# Shaping an antibody Fv against a betaproteobacterial glutathione peroxidase

The starting design was an antibody Fv that sat on its target, a glutathione peroxidase from Betaproteobacteria (possibly one domain of it), mainly through its heavy-chain loops. All structures and binding outcomes described here were computed by a prediction model, not measured.

Target sequence: MTDTPARPEMPDRLSTDPRSPHHVRAIFEHDIGIRFNGKDRGDVAEYCISEGWIRVPAGKTVDRKGQPLLIKLKGTVEAYYR

Starting design: VH: QVQLQESGPGLVKPSETLSLTCTVSGGSINKYWLFWGWIRQPPGKGLEWIGSIDFRGITDYNPSLKSRVTISVDTSKNQFSLKMNSMTAADTAVYYCARGLRSEGSFGGGFGGHYFSYWGQGTLVTVSS VL: QSALTQPPSVSGAPGQRVAISCTGSSANIGAGNKVHWYQQLPRTAPKLLIYGNNQRPSGVPDRFSGSQSGTSASLVITGLQPEDEADYFCQSYDRSLEALVFGTGTKVTVL

Predicted complex (target, then binder):
């Protein structure tokens, strides 16, 4: 018997925002990695593999709702369990 | 799996500074979507949130404790830490570190709502001369 | 006074249903802030039981369920088991206090 949550397949698109239709809670209970243009990044708020982009915070700046201001970067995306 | 372990002294003299470290294993703390929190519980009593920190070093402190609390992160050691100044007998409690995840809701500044998916075992800190 | 109030204790016989209320305000639950629940067995760390009002993490039995209405939330345990004897805490965010807040705690006793 294990206490580890189930590991769903890493989806084509994944958001850290729980309000997003692309949010998959079970994934975030595991240690995951996201590579952008071959380089690991821990600052990814959302990715899409097929469209080739990530969304990342623009420094410490926040929007009017107190959320990090995000920018989209185009490139090659890989997502995996570590 | 991710595991958290508190370390530090179990006894602190009145007026001195508490210093605790949480070591995270089985996963990296350097992730945008995670928060790292400190929560305490006086013996036989309820839970009180002290504060949380993200991988960037941005902190969100309980305003009731903010004047004497510092939380820091060391991503190279996969650790985060708590310092609390001017300890008194009222600060005697079990101190927990925990991994947090963002929650939906309406909030102003700081991190807003988050909940704690994994907890350390806790360490009792007694404030006594 | 506490931002989230719970009954100090509830009890039930094995197999019965118990409910634990978490009473908040317009500054926390009533602002749309989700409610999370933790189970704390004797002399152990809290364990996440319910998050986002009504979601169960993997490994939590389906006899635990959560709900939210207005400024309050509820945790229900059906089919009460002896191992459910523990303290239970609700938790949310209070935008007036600008803090995460935990409920006052409820001891569940299995008769």
């Amino acid at each position: 018997m294990t206490d580890t949550p189930a590991r769903p397949e890493m989806p084509d698109r994944l958001s850290t925002d729980p309000r997003s239709p692309h949010h998959v809670r079970a994934i975030f209970e595991h240690d995951i990695g996201i590579r952008f243009n071959g380089k690991d990044r821990g600052d990814v708020a959302e990715y899409c593999i097929s469209e080739g982009w990530i969304r990342v915070p623009a420094g410490k700046t926040v929007d009017r709702k107190g959320q990090p201001l995000l920018i989209k970067l185009k490139g090659t995306v890989e997502a995996y369990y570590r | 799996q991710v595991q958290l372990q508190e370390s530090g002294p179990g006894l602190v003299k009145p007026s001195e500074t508490l210093s605790l470290t949480c070591t995270v294993s089985g996963g990296s703390i350097n992730k945008y979507w995670l928060f790292w929190g400190w929560i305490r519980q006086p013996p036989g009593k309820g839970l009180e949130w002290i504060g949380s920190i993200d991988f960037r070093g941005i902190t969100d402190y309980n305003p009731s404790l903010k004047s004497r609390v510092t939380i820091s992160v060391d991503t190279s050691k996969n650790q985060f830490s708590l310092k609390m100044n001017s300890m008194t007998a009222a600060d005697t409690a079990v101190y927990y570190c925990a991994r947090g995840l963002r929650s939906e809701g309406s909030f102003g500044g700081g991190f807003g709502g988050h909940y704690f998916s994994y907890w350390g075992q806790g360490t009792l800190v007694t404030v006594s001369s | 006074q506490s931002a989230l109030t719970q009954p100090p204790s509830v009890s039930g016989a094995p197999g019965q249903r118990v409910a634990i209320s978490c009473t908040g305000s317009s500054a926390n639950i009533g602002a749309g802030n989700k409610v999370h629940w933790y189970q704390q067995l004797p002399r152990t760390a809290p364990k996440l039981l319910i998050y986002g009002n009504n979601q169960r993490p993997s490994g939590v039995p389906d006899r635990f369920s959560g709900s939210q209405s207005g400024t309050s939330a509820s945790l229900v345990i059906t089919g009460l088991q002896p191992e459910d004897e523990a303290d239970y805490f609700c938790q949310s965010y209070d935008r007036s206090l600008e803090a995460l807040v935990f409920g006052t705690g409820t001891k569940v006793t299995v008769l």

Numbering is sequential along each chain, and residues marked heavy or light belong to the antibody. In CDR-H1, heavy Y32 packed against target T16, D43, V44, A45, P57 and P68 and made a backbone hydrogen bond with G42. Heavy W33 lay on target T16, F28, I32 and I34. Heavy K31 hydrogen-bonded to the backbone of target I32, close to the like charge of R82.

In CDR-H2, heavy F55 and I58 met target D43 and K60, respectively. In CDR-H3, heavy R102 reached target P18 and Q67, and heavy E104 lay on target P18 and R19. Light Y51, a framework residue, rested on target R25.

Each mutant was built on, and compared with, the best design so far, called the template.

## 1. Heavy 115

Swapping Y to K at heavy position 115 was predicted to be damaging. This CDR-H3 tyrosine had only grazed target R25, and the mutant could not be placed reliably. A lysine beside that arginine may have introduced repulsion.

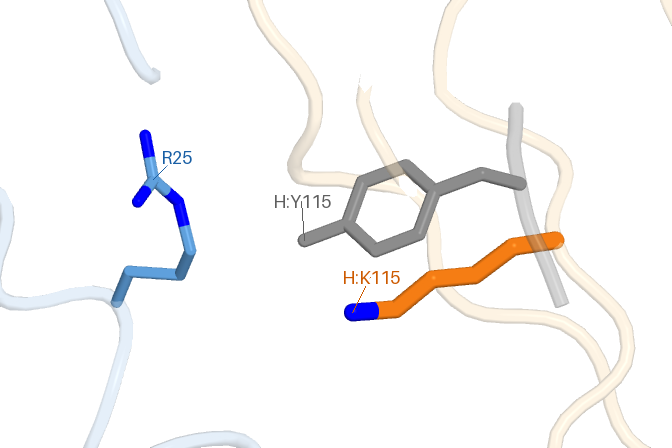
Y to K at heavy position 115 near target R25, with the old side chain in gray, the new one in orange and the target in blue. Each close-up shows one of several predicted models, with close polar atoms joined by dashes; the description keeps to bonds found in a majority of the models.

## 2. Heavy 32 and 110

With Y to R at heavy position 32 and G to Q at heavy position 110, the mutant scored below the template. Its pose was uncertain. Heavy G110, in CDR-H3, had merely brushed target G66, so the loss of the well-packed ring of heavy Y32 seemed the likelier cause.

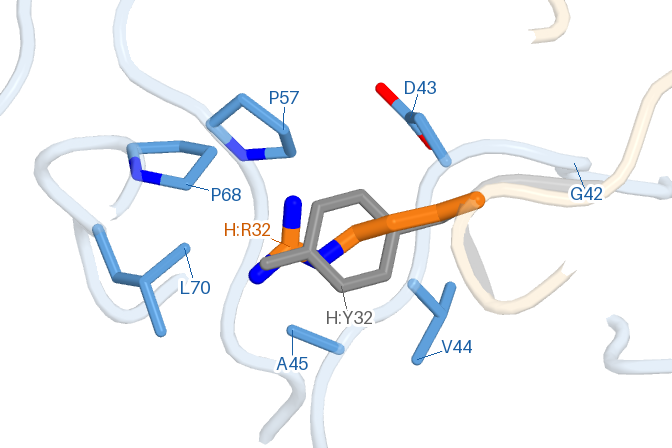
Y to R at heavy position 32, with target G42, D43, V44, A45, P57 and P68.

## 3. Heavy 31 and 118, light 51

Three swaps, K to Y at heavy position 31, Y to L at heavy position 118 and Y to H at light position 51, lowered the predicted affinity. The old residues had bonded to target I32, skimmed E29 and packed on R25, respectively. With no dependable pose, the loss could not be traced to any one swap.

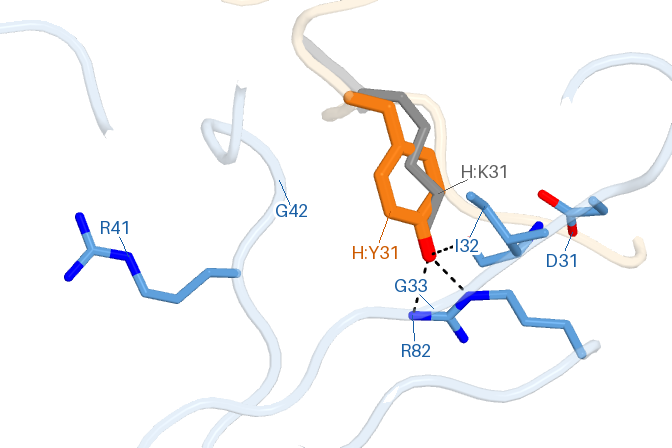
K to Y at heavy position 31, with target D31, I32, G42 and R82.

## 4. Heavy 31 and light 51

Combining K to R at heavy position 31 with Y to H at light position 51 raised the predicted affinity, and this mutant became the template. Heavy R31 kept the hydrogen bond to the backbone of target I32 and added a salt bridge to D31, though R82 remained close. Arginine's broad guanidinium group can serve several acceptors at once, which may explain the gain. Light H51 packed on target R25 as the tyrosine had, and its share was not isolated.

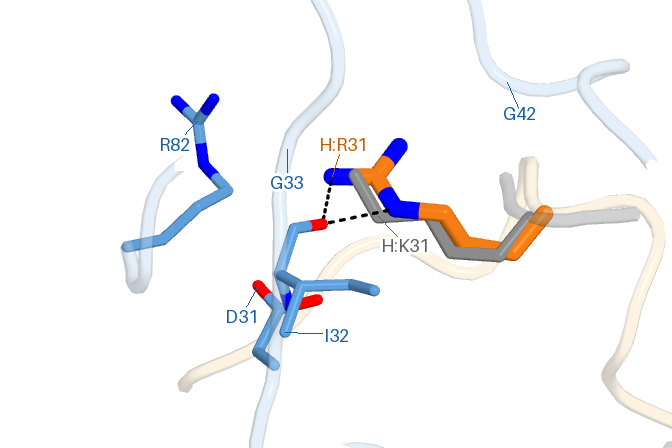
K to R at heavy position 31, with target D31, I32, G42 and R82.

## 5. Heavy 31, 32 and 110

The heavy-chain swaps R to Y at position 31, Y to W at position 32 and G to R at position 110 had a strongly negative predicted effect. No trustworthy pose emerged. Tyrosine could not replace the salt bridge to target D31, tryptophan may have crowded the site around target V44 and P57, and the new arginine arrived where glycine had grazed target K65.

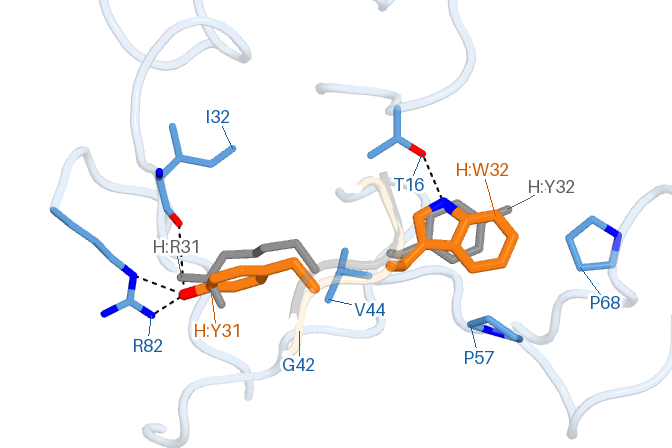
Y to W at heavy position 32 and R to Y at heavy position 31, with target T16, I32, G42, V44, P57 and R82.

## 6. Heavy 32 and 101

A mutant carrying Y to F at heavy position 32 and L to Q at heavy position 101 was predicted to bind worse. It lacked a settled pose. The first swap removed only a hydroxyl from a central ring, while the second put a polar amide where a CDR-H3 leucine had lightly touched target F28. Either could have been responsible.

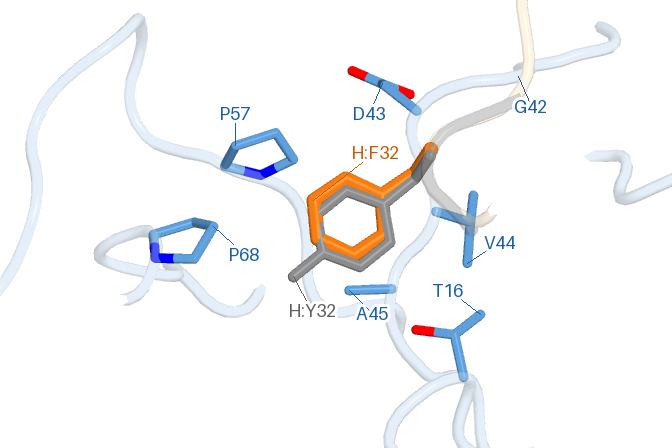
Y to F at heavy position 32, with target T16, G42, D43, V44, A45 and P57.

## 7. Heavy 104

On its own, E to Y at heavy position 104 scored far below the template. The glutamate had packed on target P18, and the mutant's placement was unreliable. Aromatic rings often pack well on proline, so the contacts did not explain the drop.

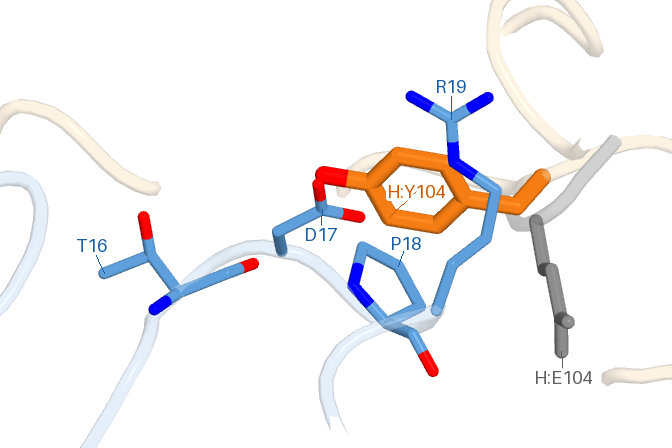
E to Y at heavy position 104, laid onto the earlier design's pose, with target T16, D17, P18 and R19.

## 8. Heavy 31 and 110

Predicted affinity was much lower after R to Y at heavy position 31 and G to S at heavy position 110. Again there was no clear pose. Every mutant with tyrosine at heavy 31 had fared poorly, consistent with a need for positive charge near target D31, although that swap never came alone. Serine may also have restricted CDR-H3 near target K65.

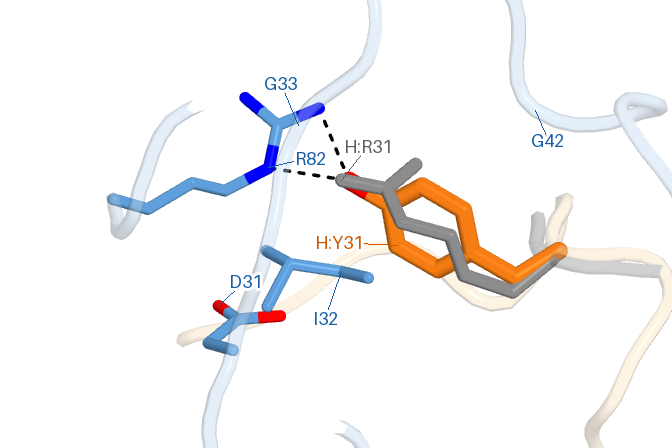
R to Y at heavy position 31, with target D31, I32, G42 and R82.

## 9. Heavy 30, 56 and 105

Together, N to R at heavy position 30, R to Y at heavy position 56 and G to A at heavy position 105 were predicted to be highly damaging. The old residues, one in each heavy CDR, had made only glancing contact with target G42, P68 and R19, respectively. The mutant could not be positioned with confidence, and such faint contacts did not account for the loss.

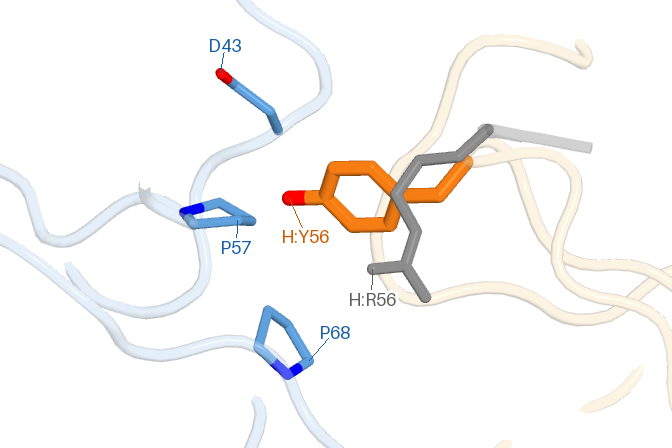
R to Y at heavy position 56, laid onto the earlier design's pose, with target D43, P57 and P68.

## 10. Heavy 31, light 51 and 55

The swaps R to K at heavy position 31, H to Y at light position 51 and Q to K at light position 55 scored far below the template. The pose was left in doubt. The first two undid mutant 4, restoring a lysine that had not bridged to target D31. Light Q55, in CDR-L2, had no lasting target contact, so the role of its replacement was unclear.

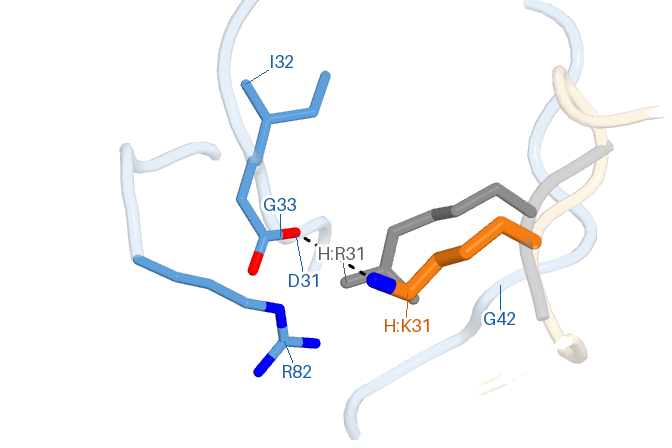
R to K at heavy position 31, with target D31, I32, G42 and R82.

## 11. Heavy 32 and 33

With Y to F at heavy position 32 and W to F at heavy position 33, the design was predicted to bind much worse. No reliable pose was found. Heavy W33 had covered target T16 and the hydrophobic F28, I32 and I34. A smaller ring probably filled that surface less well, though the hydroxyl lost next door may also have mattered.

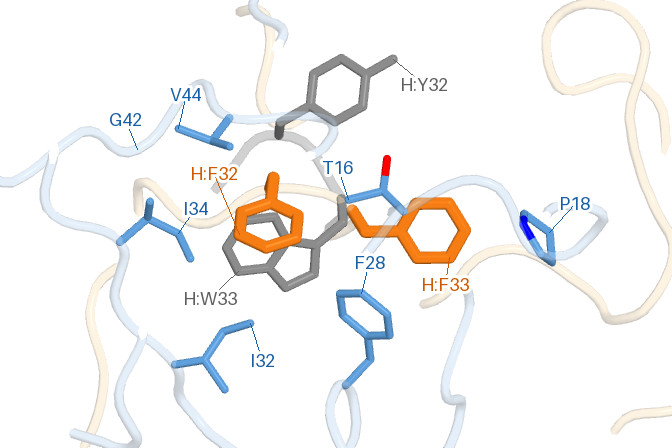
Y to F at heavy position 32 and W to F at heavy position 33, with target T16, F28, I32, I34 and V44.

## 12. Heavy 35 and 55

Swapping F to Y at heavy position 35 and F to Y at heavy position 55 was predicted to be advantageous, and both were carried forward. Heavy 35, in CDR-H1, had no stable target contact with either ring, and heavy 55 packed on target D43 with both. The new contact lay elsewhere, a backbone hydrogen bond from heavy S28 to target D31. The hydroxyls may have adjusted how the loops sat, but the local contacts offered no direct explanation.

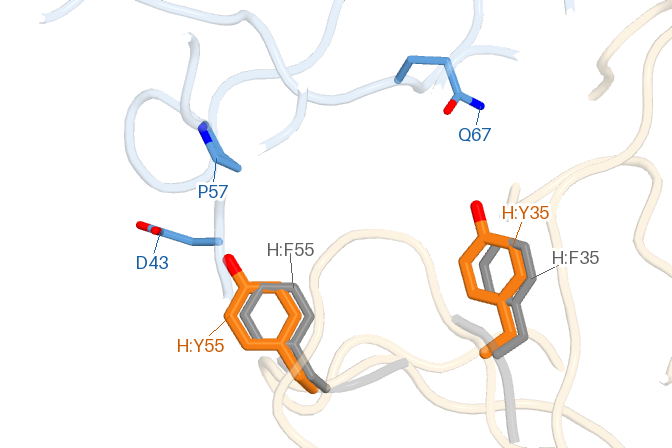
F to Y at heavy positions 55 and 35, with target D43, P57 and Q67.

## 13. Heavy 104 and 115, light 57

The combination of E to Y at heavy position 104, Y to D at heavy position 115 and P to L at light position 57 scored above the template and replaced it. Heavy Y104 spread beyond target P18 onto D17, R19 and Q67. Heavy 115, previously without a steady contact, formed a salt bridge to target R25. In CDR-L2, light L57 packed on target E29, which proline had only brushed.

Nearby, heavy R99 gained a salt bridge to target E29, and heavy L101 settled onto target R25 and F28. Heavy Y55 lost its packing on target D43, and light S58 its hydrogen bonding to target E29.

The same tyrosine at heavy 104 had scored poorly in mutant 7, so its value apparently depended on the surrounding swaps. Aspartate at heavy 115, set against the earlier lysine, suggested that target R25 favored an acidic partner.

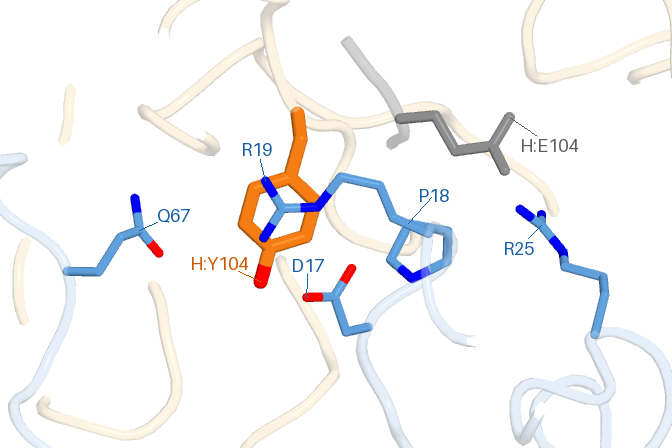
E to Y at heavy position 104, with target D17, P18, R19 and Q67.

## 14. Heavy 108

G to E at heavy position 108 was predicted to be tolerated, scoring about level with the template, and was not kept. The glycine's backbone hydrogen bond to target K65 gave way to marginal contact with K65 and Q67. The acid formed no salt bridge with the lysine, and this part of CDR-H3 seemed to contribute little.

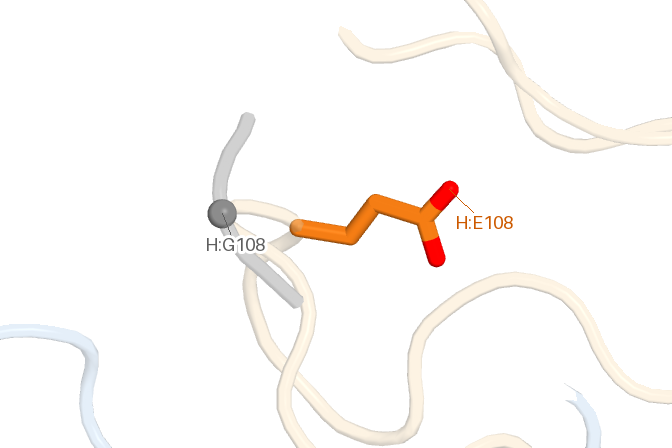
G to E at heavy position 108, with the old binder laid onto the new pose and no target residue close enough to draw.

## 15. Heavy 102, 110 and 111

The predicted effect of R to Y at heavy position 102, G to Y at heavy position 110 and F to T at heavy position 111 was negative. Heavy Y110 packed on target Q67, which glycine had only skimmed, while the other two CDR-H3 positions stayed peripheral. Meanwhile heavy S28 and G108 lost their backbone hydrogen bonds to target D31 and K65, and heavy Y32 came off target V44. The new packing seemed not to repay that disturbance.

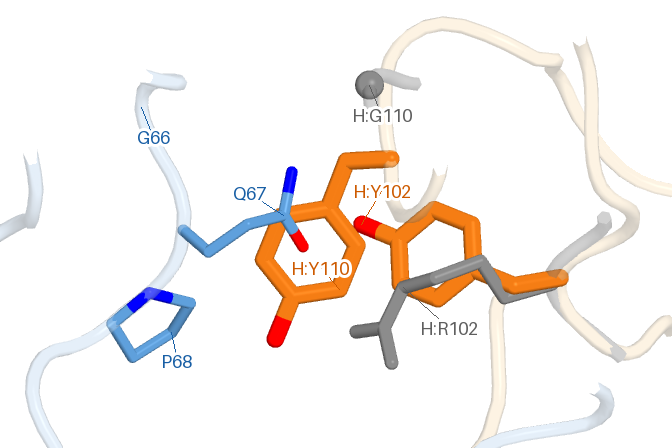
G to Y at heavy position 110 and R to Y at heavy position 102, with the old binder laid onto the new pose, beside target G66, Q67 and P68.

## 16. Heavy 31 and 32

Pairing R to Q at heavy position 31 with Y to F at heavy position 32 made the predicted affinity much lower. Heavy F32 kept the backbone bond to target G42 and most of the packing, leaving T16 and reaching P68. Heavy Q31 lost both the salt bridge to target D31 and the hydrogen bond to I32. That looked like the larger cost, even with the like charge near target R82 removed, although phenylalanine at heavy 32 had appeared only in mutants that scored lower.

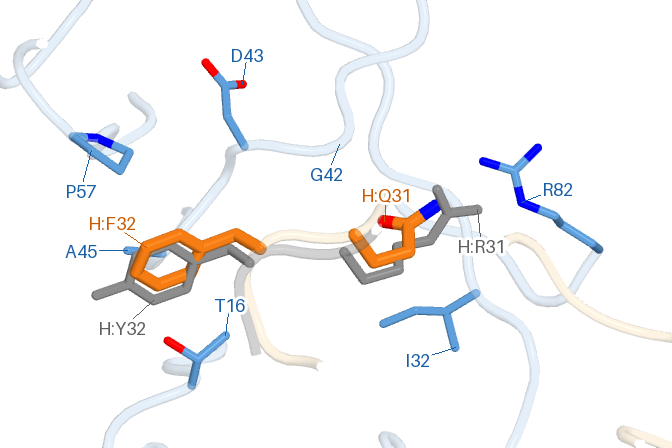
Y to F at heavy position 32 and R to Q at heavy position 31, with target T16, I32, G42, D43 and R82.

## 17. Heavy 32 and 109, light 57

A mutant with Y to E at heavy position 32, G to P at heavy position 109 and L to Y at light position 57 was predicted to bind worse. Heavy E32 hydrogen-bonded to target T16 and held on to G42, D43 and A45, but no longer covered V44 or P57. An acid probably suited those nonpolar residues, and the neighboring target D43, less well than a ring.

Heavy P109 lost the glycine's faint contacts in CDR-H3, while light Y57 still packed on target E29. Heavy Y55, R99 and R102 gained contacts, but the backbone bonds from heavy S28 and G108 disappeared.

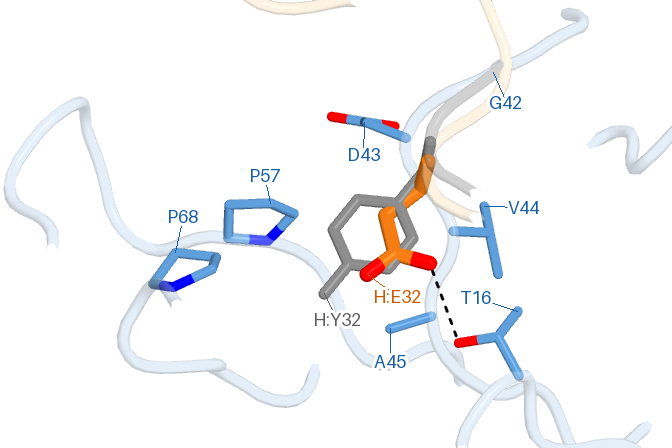
Y to E at heavy position 32, with target T16, G42, D43, V44, A45 and P57.

## 18. Heavy 117

S to D at heavy position 117 was predicted to bind better and was kept. This CDR-H3 position traded a hydrogen bond to target E29 for a salt bridge to R25, joining heavy D115. Light S58 regained its hydrogen bonding to target E29. Heavy R99 lost its salt bridge to target E29, heavy Y118 its packing there, and heavy G108 its bond to target K65. This lone swap gave the clearest support for placing negative charge by target R25.

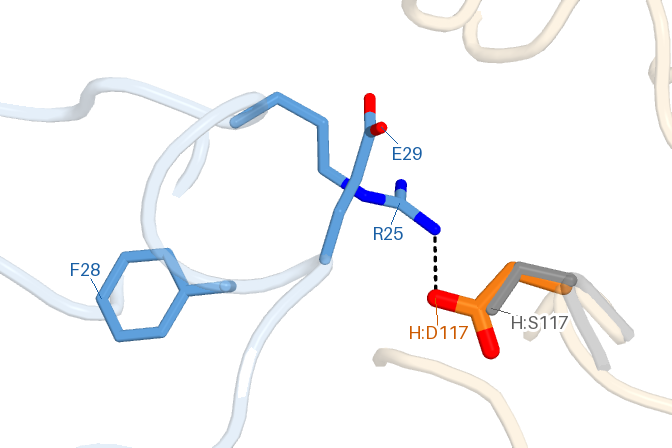
S to D at heavy position 117, with target R25, F28 and E29.

## The resulting design

Mutant 18 was the best overall. It scored far above the starting design, and its interface was predicted with confidence.

Final design: VH: QVQLQESGPGLVKPSETLSLTCTVSGGSINRYWLYWGWIRQPPGKGLEWIGSIDYRGITDYNPSLKSRVTISVDTSKNQFSLKMNSMTAADTAVYYCARGLRSYGSFGGGFGGHDFDYWGQGTLVTVSS VL: QSALTQPPSVSGAPGQRVAISCTGSSANIGAGNKVHWYQQLPRTAPKLLIHGNNQRLSGVPDRFSGSQSGTSASLVITGLQPEDEADYFCQSYDRSLEALVFGTGTKVTVL

It carried heavy R31, Y35, Y55, Y104, D115 and D117, along with light H51 and L57.

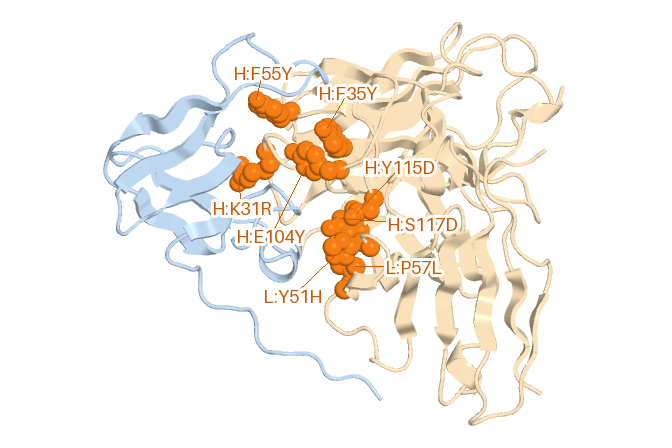
The final complex, with the target in pale blue, the binder in pale orange and the side chains that differ from the start as orange spheres.

## What this target wants from a binder

The predictions favored an anchor in CDR-H1: arginine at heavy 31 for target D31 and the I32 backbone, tyrosine at heavy 32 for the surface around target V44, A45 and P57, and tryptophan at heavy 33 for target F28 and I32.

They also favored engaging the target's helix. Aspartates at heavy 115 and 117 paired with target R25, supported by light H51. Leucine at heavy 101 covered target R25 and F28, while light L57 and S58 offered packing and hydrogen bonding to target E29. Tyrosine at heavy 104 suited the target loop from D17 to R19, but only in the later combination.

The changes to avoid, on these predictions, were giving up the arginine at heavy 31, replacing the rings at heavy 32 and 33, and putting positive charge at heavy 115. Added bulk or rigidity in the glycine-rich stretch of CDR-H3 never came with a predicted gain. Most of these swaps were made in groups, so the pattern was firmer than the case for any single residue.